Q: The target is a UBP-type zinc finger domain-containing protein from the Terrabacteria group: MPELLEVSEEQARAAYEKGCEECIKIGGQWVHLRMCLVCGKIGCCDSSPMTHATKHFQETSHAFERSLEPGETWKWNYETEEFLE

The starting binder is a nanobody, numbered sequentially along its chain: EVQLLESGGGEVQPGGSLRLSCAASGFTFSIYFMSWYRQAPGKQREWVSTISRRGSTLYAESVKGRFTISRDNAKNTLYLQMSSLRAEDTAVYYCATATKDGPSYPDYGLLYWGQGTLVTVKP

Structure prediction before any mutation:
């Protein structure tokens, strides 16, 4: 297992307020937010027009992310296609 | 057109069990994540459980160990086995298509909902 970031709920809430980094650069919109647990990049979910979180996995091979949506703590492994808690 | 039809609701005593079903049509069921949500009287709709296309599951903390989500892709059917039911489980239960990558709160343009099935747990 790669070493994953430990993210407190306070840190997750602050990250949620920042938004999808790549969407902000282009003036785009997101539906839900994810954080890469390898490097901390904040991206948008696959229901969003630009799917930046999945693109981040494709570009970096960082397979682990968590939801940033309020009240959610689940994680996702892109390689195994499994939820982690 | 997408259709989701829930069934199996009813009245049970505390500690009882029910099995909910959701018949799905109008889309390729086997490639979508599927979820159950519920709405108690006077409360906002809340997420209960999600199952990925490969069968990986997540549960809300309030139902862990008591509810089991499953799917039968050959029958285009989603299930929720509920056990150890409590009064606070009383709600209308909804089958929904989930987002492609998790149980996040639905975006109205990307989710479909069924009509719901009522579960009542007697005092």
């Amino acid at each position: 297992m790669p070493e994953l970031l430990e993210v407190s709920e306070e840190q997750a809430r602050a990250a949620y307020e920042k938004g999808c980094e790549e969407c902000i650069k282009i003036g785009g919109q997101w539906v839900h937010l994810r954080m890469c647990l390898v490097c901390g990049k904040i991206g948008c979910c696959d229901s969003s027009p630009m799917t930046h979180a999945t693109k981040h996995f494709q570009e970096t091979s960082h397979a682990f992310e968590r939801s940033l949506e309020p009240g959610e703590t689940w994680k996702w492994n892109y390689e195994t296609e499994e939820f982690l808690e | 057109e997408v259709q989701l039809l829930e069934s199996g609701g009813g009245e049970v005593q505390p500690g009882g069990s029910l099995r909910l079903s959701c018949a799905a049509s109008g889309f390729t069921f086997s490639i979508y994540f599927m979820s159950w949500y519920r709405q108690a009287p006077g409360k906002q709709r809340e997420w209960v459980s999600t199952i990925s296309r490969r069968g990986s599951t997540l549960y809300a903390e309030s139902v862990k160990g008591r509810f089991t989500i499953s799917r039968d892709n050959a029958k285009n059917t989603l299930y929720l086995q509920m056990s150890s039911l409590r009064a606070e489980d009383t709600a209308v239960y909804y089958c929904a298509t989930a987002t492609k990558d998790g149980p996040s709160y639905p975006d109205y343009g990307l989710l479909y909902w069924g009509q719901g099935t009522l579960v009542t747990v007697k005092p």

A: All structures and binding effects discussed here are computed predictions rather than measurements.

Q: What does swapping the binder's Pro106 to Tyr, in CDR3, do?

A: The mutant ranks higher and becomes the reference, the design that further swaps build on and are compared with. Proline has no steady contact, whereas tyrosine lies against the target's loop residues Pro70 and Gly71, probably thanks to its longer reach. The neighboring binder Tyr105 gains a backbone hydrogen bond to target Glu72.

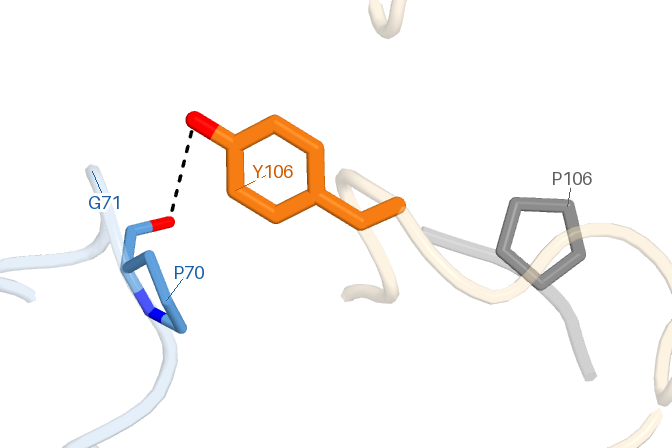
Pro106 to Tyr near target Pro70 and Gly71, with the old binder overlaid on the new pose, the old side chain gray, the new orange and target residues blue. Dashes in these pictures mark polar contacts in a single prediction; only those that persist from model to model count as bonds in the text.

Q: And Tyr105 to Leu, next door?

A: It is predicted to be neutral, so tyrosine stays. Leucine gives up target Gly71 but keeps the backbone bond to Glu72 and the packing against Glu72 and Trp74, suggesting that a ring is optional here.

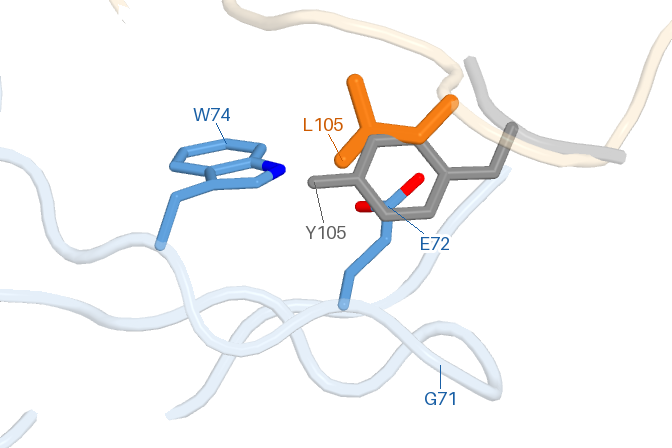
Tyr105 to Leu beside target Gly71, Glu72 and Trp74.

Q: What about Pro103 to Tyr with Ser104 to His, both in CDR3?

A: The pair ranks lower. Tyrosine trades proline's contact with target Phe83 for a hydrogen bond to Glu72, and histidine rests against target His32, which serine only grazes. However, the binder moves and its Tyr105 loses hold of Glu72. Neither swap can be blamed individually.

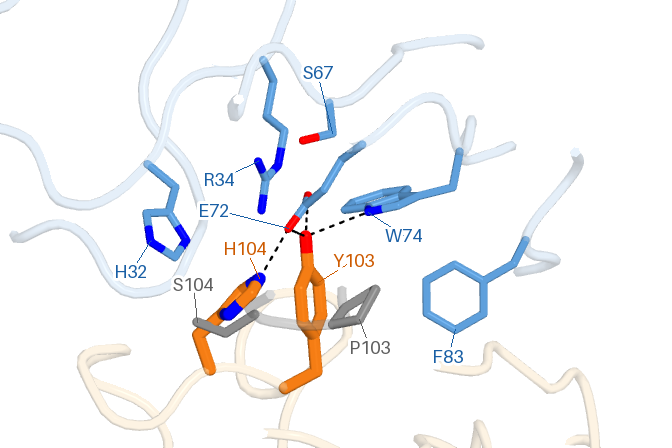
Pro103 to Tyr and Ser104 to His, with target residues including His32, Glu72, Trp74 and Phe83.

Q: How does Phe33 to Asn fare in CDR1?

A: The modelled interface deteriorates sharply. Phenylalanine sits against target Trp76 and Phe83, while asparagine only brushes Trp76, and the binder repositions. These aromatic strand residues appear to need a large nonpolar partner.

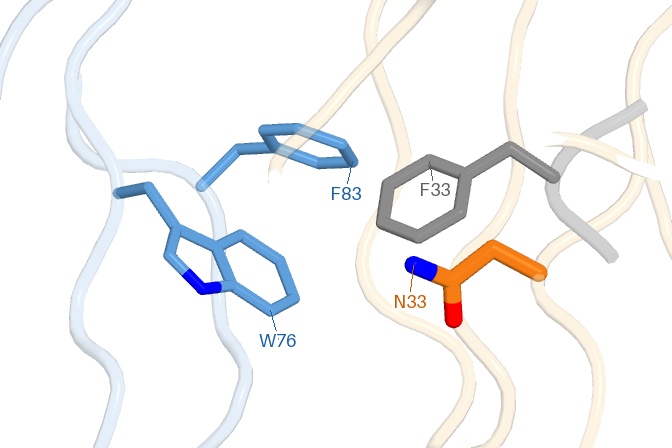
Phe33 to Asn beside target Trp76 and Phe83.

Q: Suppose Leu58 to Phe in CDR2 is combined with Tyr105 to Asn?

A: That is strongly disfavored by the calculation. In the reference, leucine touches target Trp74 and Phe83, and tyrosine touches Gly71, Glu72 and Trp74. The mutant cannot be placed reliably on the target, so its contacts and each swap's share are unknown.

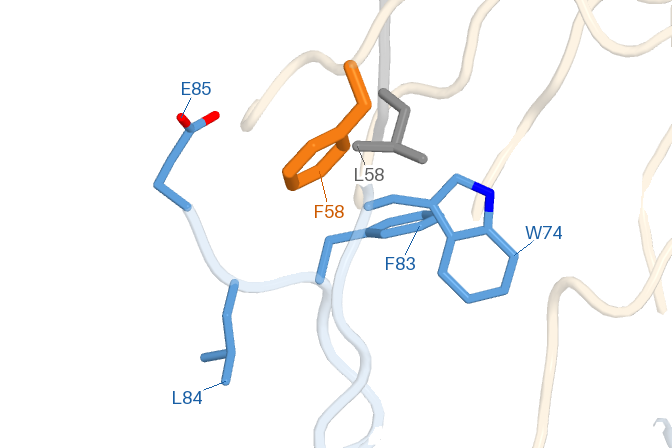
Leu58 to Phe with target Trp74, Phe83, Leu84 and Glu85.

Q: What happens with Asp101 to Met in CDR3?

A: It is predicted to destabilize the complex. Despite acidic target residues nearby, aspartate forms a salt bridge with target Arg34 and a hydrogen bond to the Asp46 backbone. Methionine makes neither, merely skimming Asp46 as the binder shifts, so the carboxylate seems to anchor the loop.

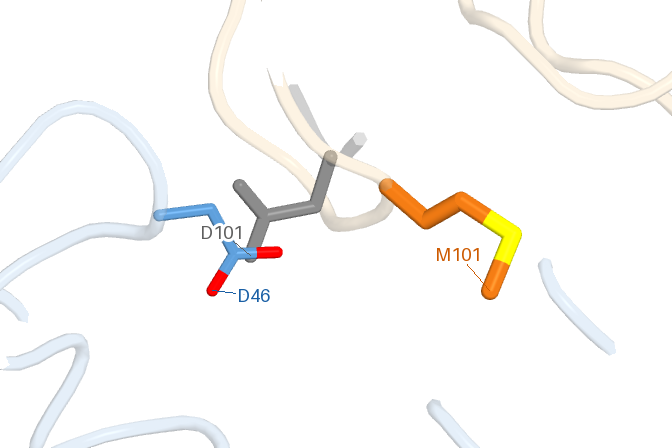
Asp101 to Met near target Asp46, with the old binder overlaid on the new pose.

Q: And Ser52 to Ala in CDR2, together with Gly102 to Ile in CDR3?

A: The modelled interface improves, and both swaps enter the reference. Alanine keeps serine's contact with target Trp76. Isoleucine nestles against target Trp74, Trp76 and Phe83, a patch glycine hardly reaches, and binder Asp101 gains hydrogen bonds to target Ser47. Covering the aromatic patch plausibly helps, though this mutant does not separate the swaps.

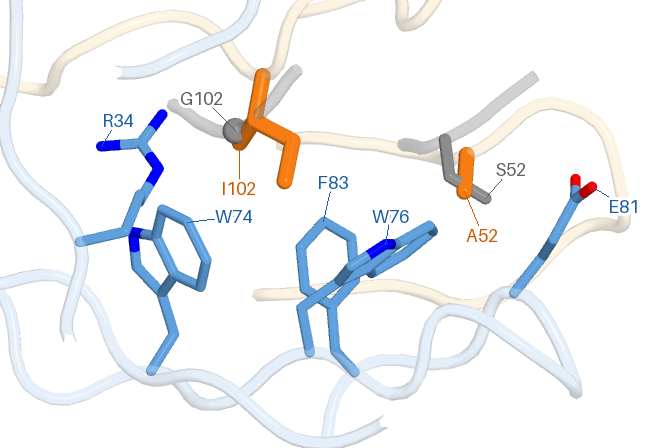
Ser52 to Ala and Gly102 to Ile among target Arg34, Trp74, Trp76, Glu81 and Phe83.

Q: How about Tyr105 to Thr?

A: The ranking is essentially unchanged, and the reference stands. Threonine loses target Trp74 but stays against Glu72 and adds a side-chain hydrogen bond to it, while binder Ser104 loses its own. These changes may cancel.

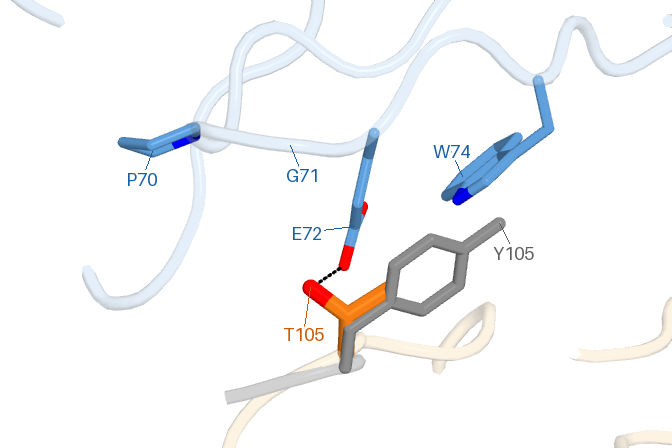
Tyr105 to Thr with target Pro70, Gly71, Glu72 and Trp74.

Q: What does Leu110 to Tyr do, further along CDR3?

A: It is predicted to be beneficial and joins the reference. Leucine touches target Val31, whereas tyrosine lies against His32 and Ser47. A ring with a polar tip may better suit these polar loop residues.

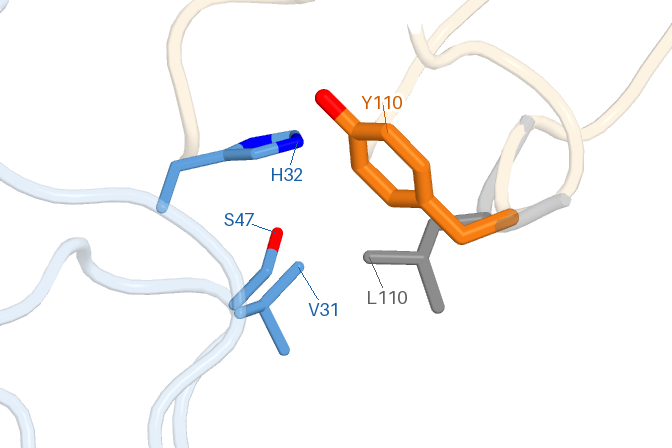
Leu110 to Tyr near target Val31, His32 and Ser47.

Q: And Ile102 to Phe?

A: This mutant ranks lower. Phenylalanine retains target Trp74 and Phe83 and gains a backbone hydrogen bond to Arg34, but loses Trp76. Binder Asp101 also lets go of target Ser47. Isoleucine's compact, branched shape probably fits better.

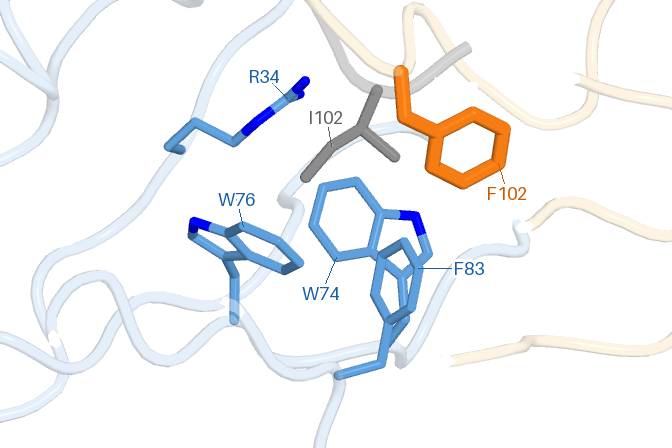
Ile102 to Phe among target Arg34, Trp74, Trp76 and Phe83.

Q: What comes of Asp101 to Lys?

A: It is predicted to be severely deleterious. Lysine keeps none of aspartate's contacts, the binder moves, and its Ile102 leaves target Trp74 and Phe83. Repulsion from target Arg34 could explain why the penalty is large here and more moderate with uncharged methionine.

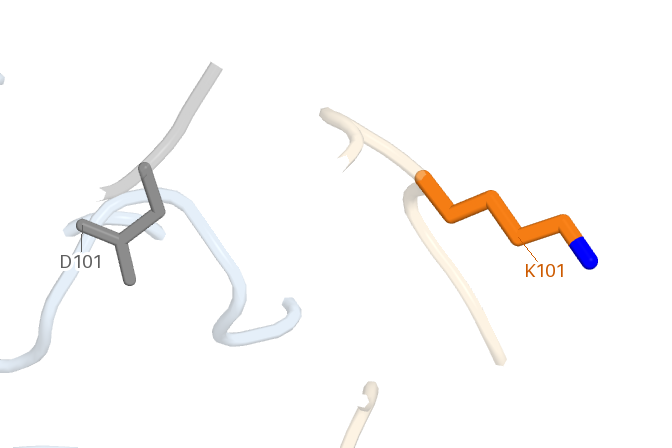
Asp101 to Lys, with the old binder overlaid on the new pose and no target residue near enough to draw.

Q: What about Tyr105 to Asn by itself?

A: The calculation disfavors it. The backbone bond to target Glu72 survives, but packing against Glu72 and Trp74 goes, and binder Tyr106 and Tyr110 lose target Gly71 and His32, respectively. New hydrogen bonds elsewhere do not compensate. Tyrosine, leucine and threonine all rest against Glu72, which may be what matters.

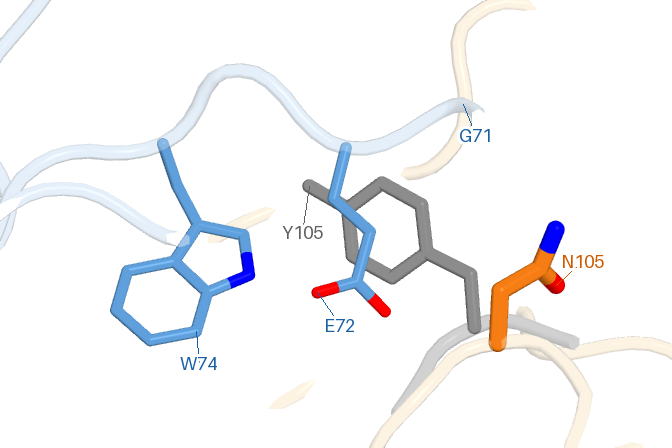
Tyr105 to Asn beside target Gly71, Glu72 and Trp74.

Q: Back in CDR2, how does Ala52 to Tyr do?

A: It ranks far lower, with no trustworthy binding arrangement to inspect. Alanine sits against target Trp76, as serine does in earlier designs, so there may be room only for a small residue.

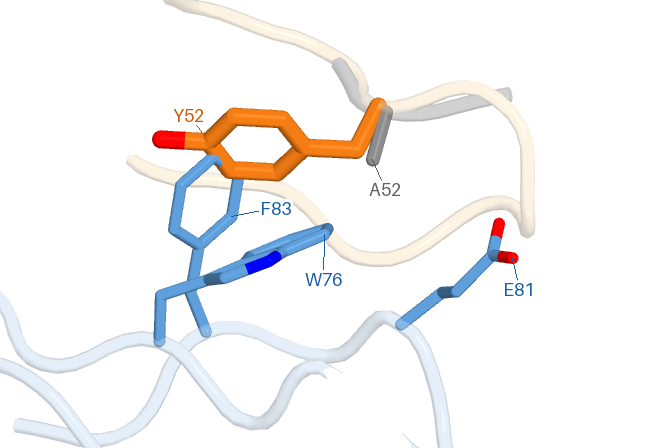
Ala52 to Tyr overlaid on the earlier pose, with target Trp76, Glu81 and Phe83.

Q: And Ser56 to Tyr, in the same loop?

A: The swap is predicted to destabilize the complex greatly. Serine touches target Glu82 and hydrogen-bonds to the Phe83 backbone. Tyrosine may be too bulky for that close approach, but the mutant's placement is too uncertain to tell.

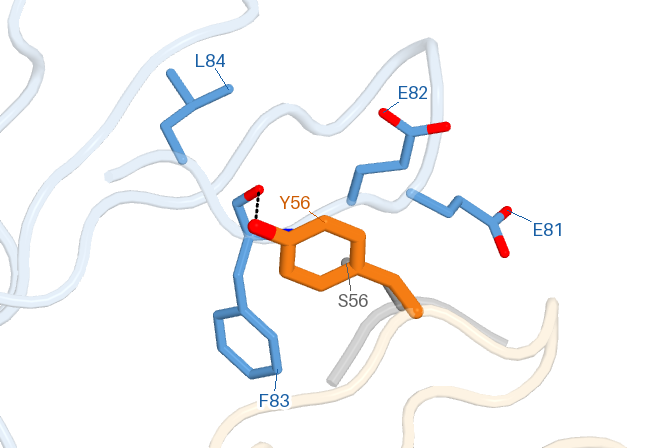
Ser56 to Tyr with target Glu81, Glu82, Phe83 and Leu84.

Q: What is the effect of Arg53 to Glu, also in CDR2?

A: The modelled interface deteriorates badly. A salt bridge with target Glu81 gives way to neighboring negative charges, which likely repel. Binder Tyr110 also slips from target His32 to Val31.

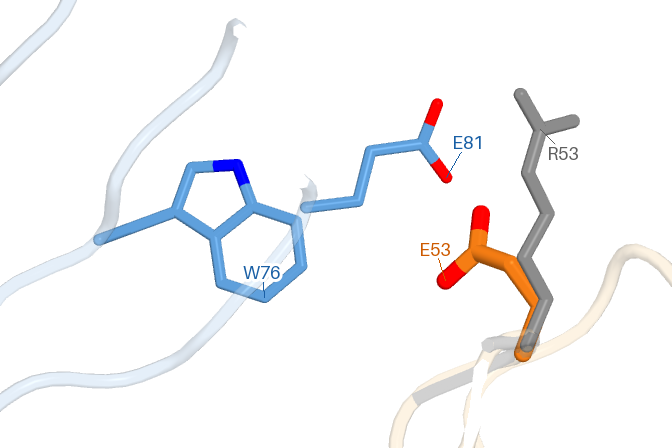
Arg53 to Glu near target Trp76 and Glu81.

Q: How about Ile102 to Gly with Tyr108 to Pro, in CDR3?

A: Together they are predicted to be deleterious. Glycine gives up isoleucine's fit against the aromatic patch, only grazing target Arg34 and Trp74, although binder Ala52 and Pro103 pick up contacts on the patch. Neither residue at binder position 108 steadily touches the target, but proline could reshape the loop, so the blame cannot be divided.

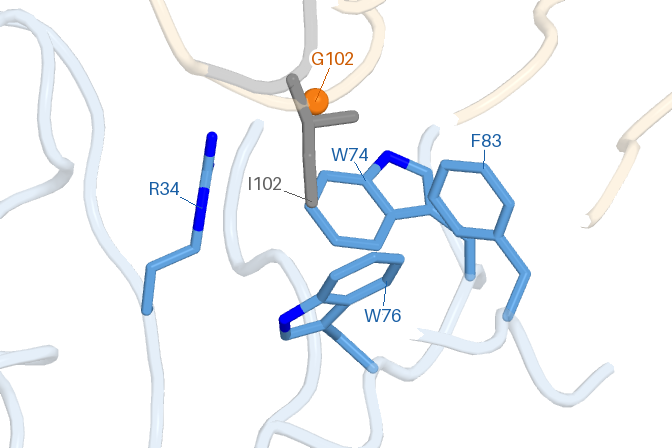
Ile102 to Gly among target Arg34, Trp74, Trp76 and Phe83.

Q: And Tyr106 to Pro?

A: The reversion ranks lower. Proline loses target Pro70 and Gly71 and only brushes Glu72 and Trp74. The binder resettles, gaining a salt bridge from its Lys64 to target Glu85, but its Asp101 and Tyr105 lose their bonds to target Arg34 and Glu72. Tyrosine thus appears to help seat CDR3.

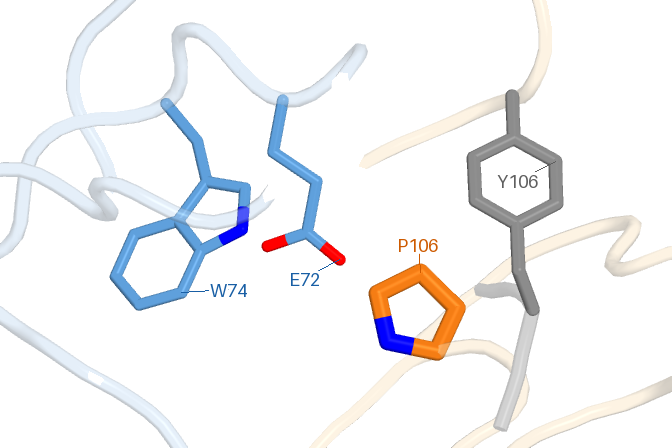
Tyr106 to Pro near target Glu72 and Trp74, with the old binder overlaid on the new pose.

Q: Which design ranks highest overall?

A: The one carrying Ser52 to Ala, Gly102 to Ile, Pro106 to Tyr and Leu110 to Tyr. It ranks far higher than the start and has a confidently predicted interface: EVQLLESGGGEVQPGGSLRLSCAASGFTFSIYFMSWYRQAPGKQREWVSTIARRGSTLYAESVKGRFTISRDNAKNTLYLQMSSLRAEDTAVYYCATATKDIPSYYDYGYLYWGQGTLVTVKP

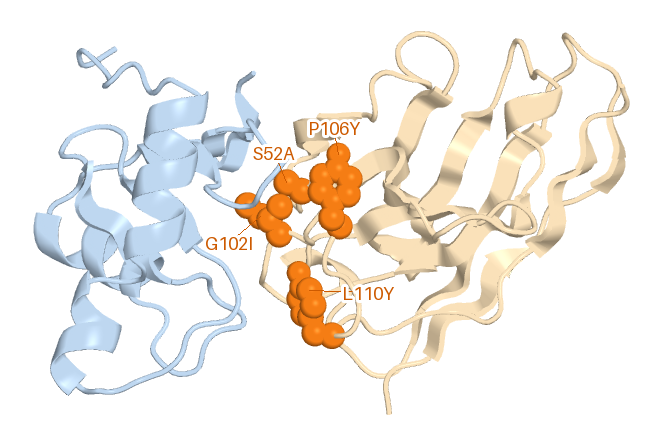
The final complex, with the target pale blue, the binder pale orange and side chains that differ from the start as orange spheres.

Q: What does this target want from a binder?

A: The predictions favor nonpolar cover for target Trp74, Trp76 and Phe83, supplied by binder Phe33, Leu58 and Ile102. Around it they favor complementary charges: binder Asp101 facing target Arg34, and binder Arg53 facing target Glu81. Tyrosines at binder positions 106 and 110 reach the target's loops, while position 105 accepts varied side chains that stay against target Glu72.

They disfavor bulky tyrosine at binder positions 52 and 56, phenylalanine at 102, a small polar residue at 33, and removing the charge at 101. Charge reversals at 53 and 101 are among the costliest swaps in the calculation.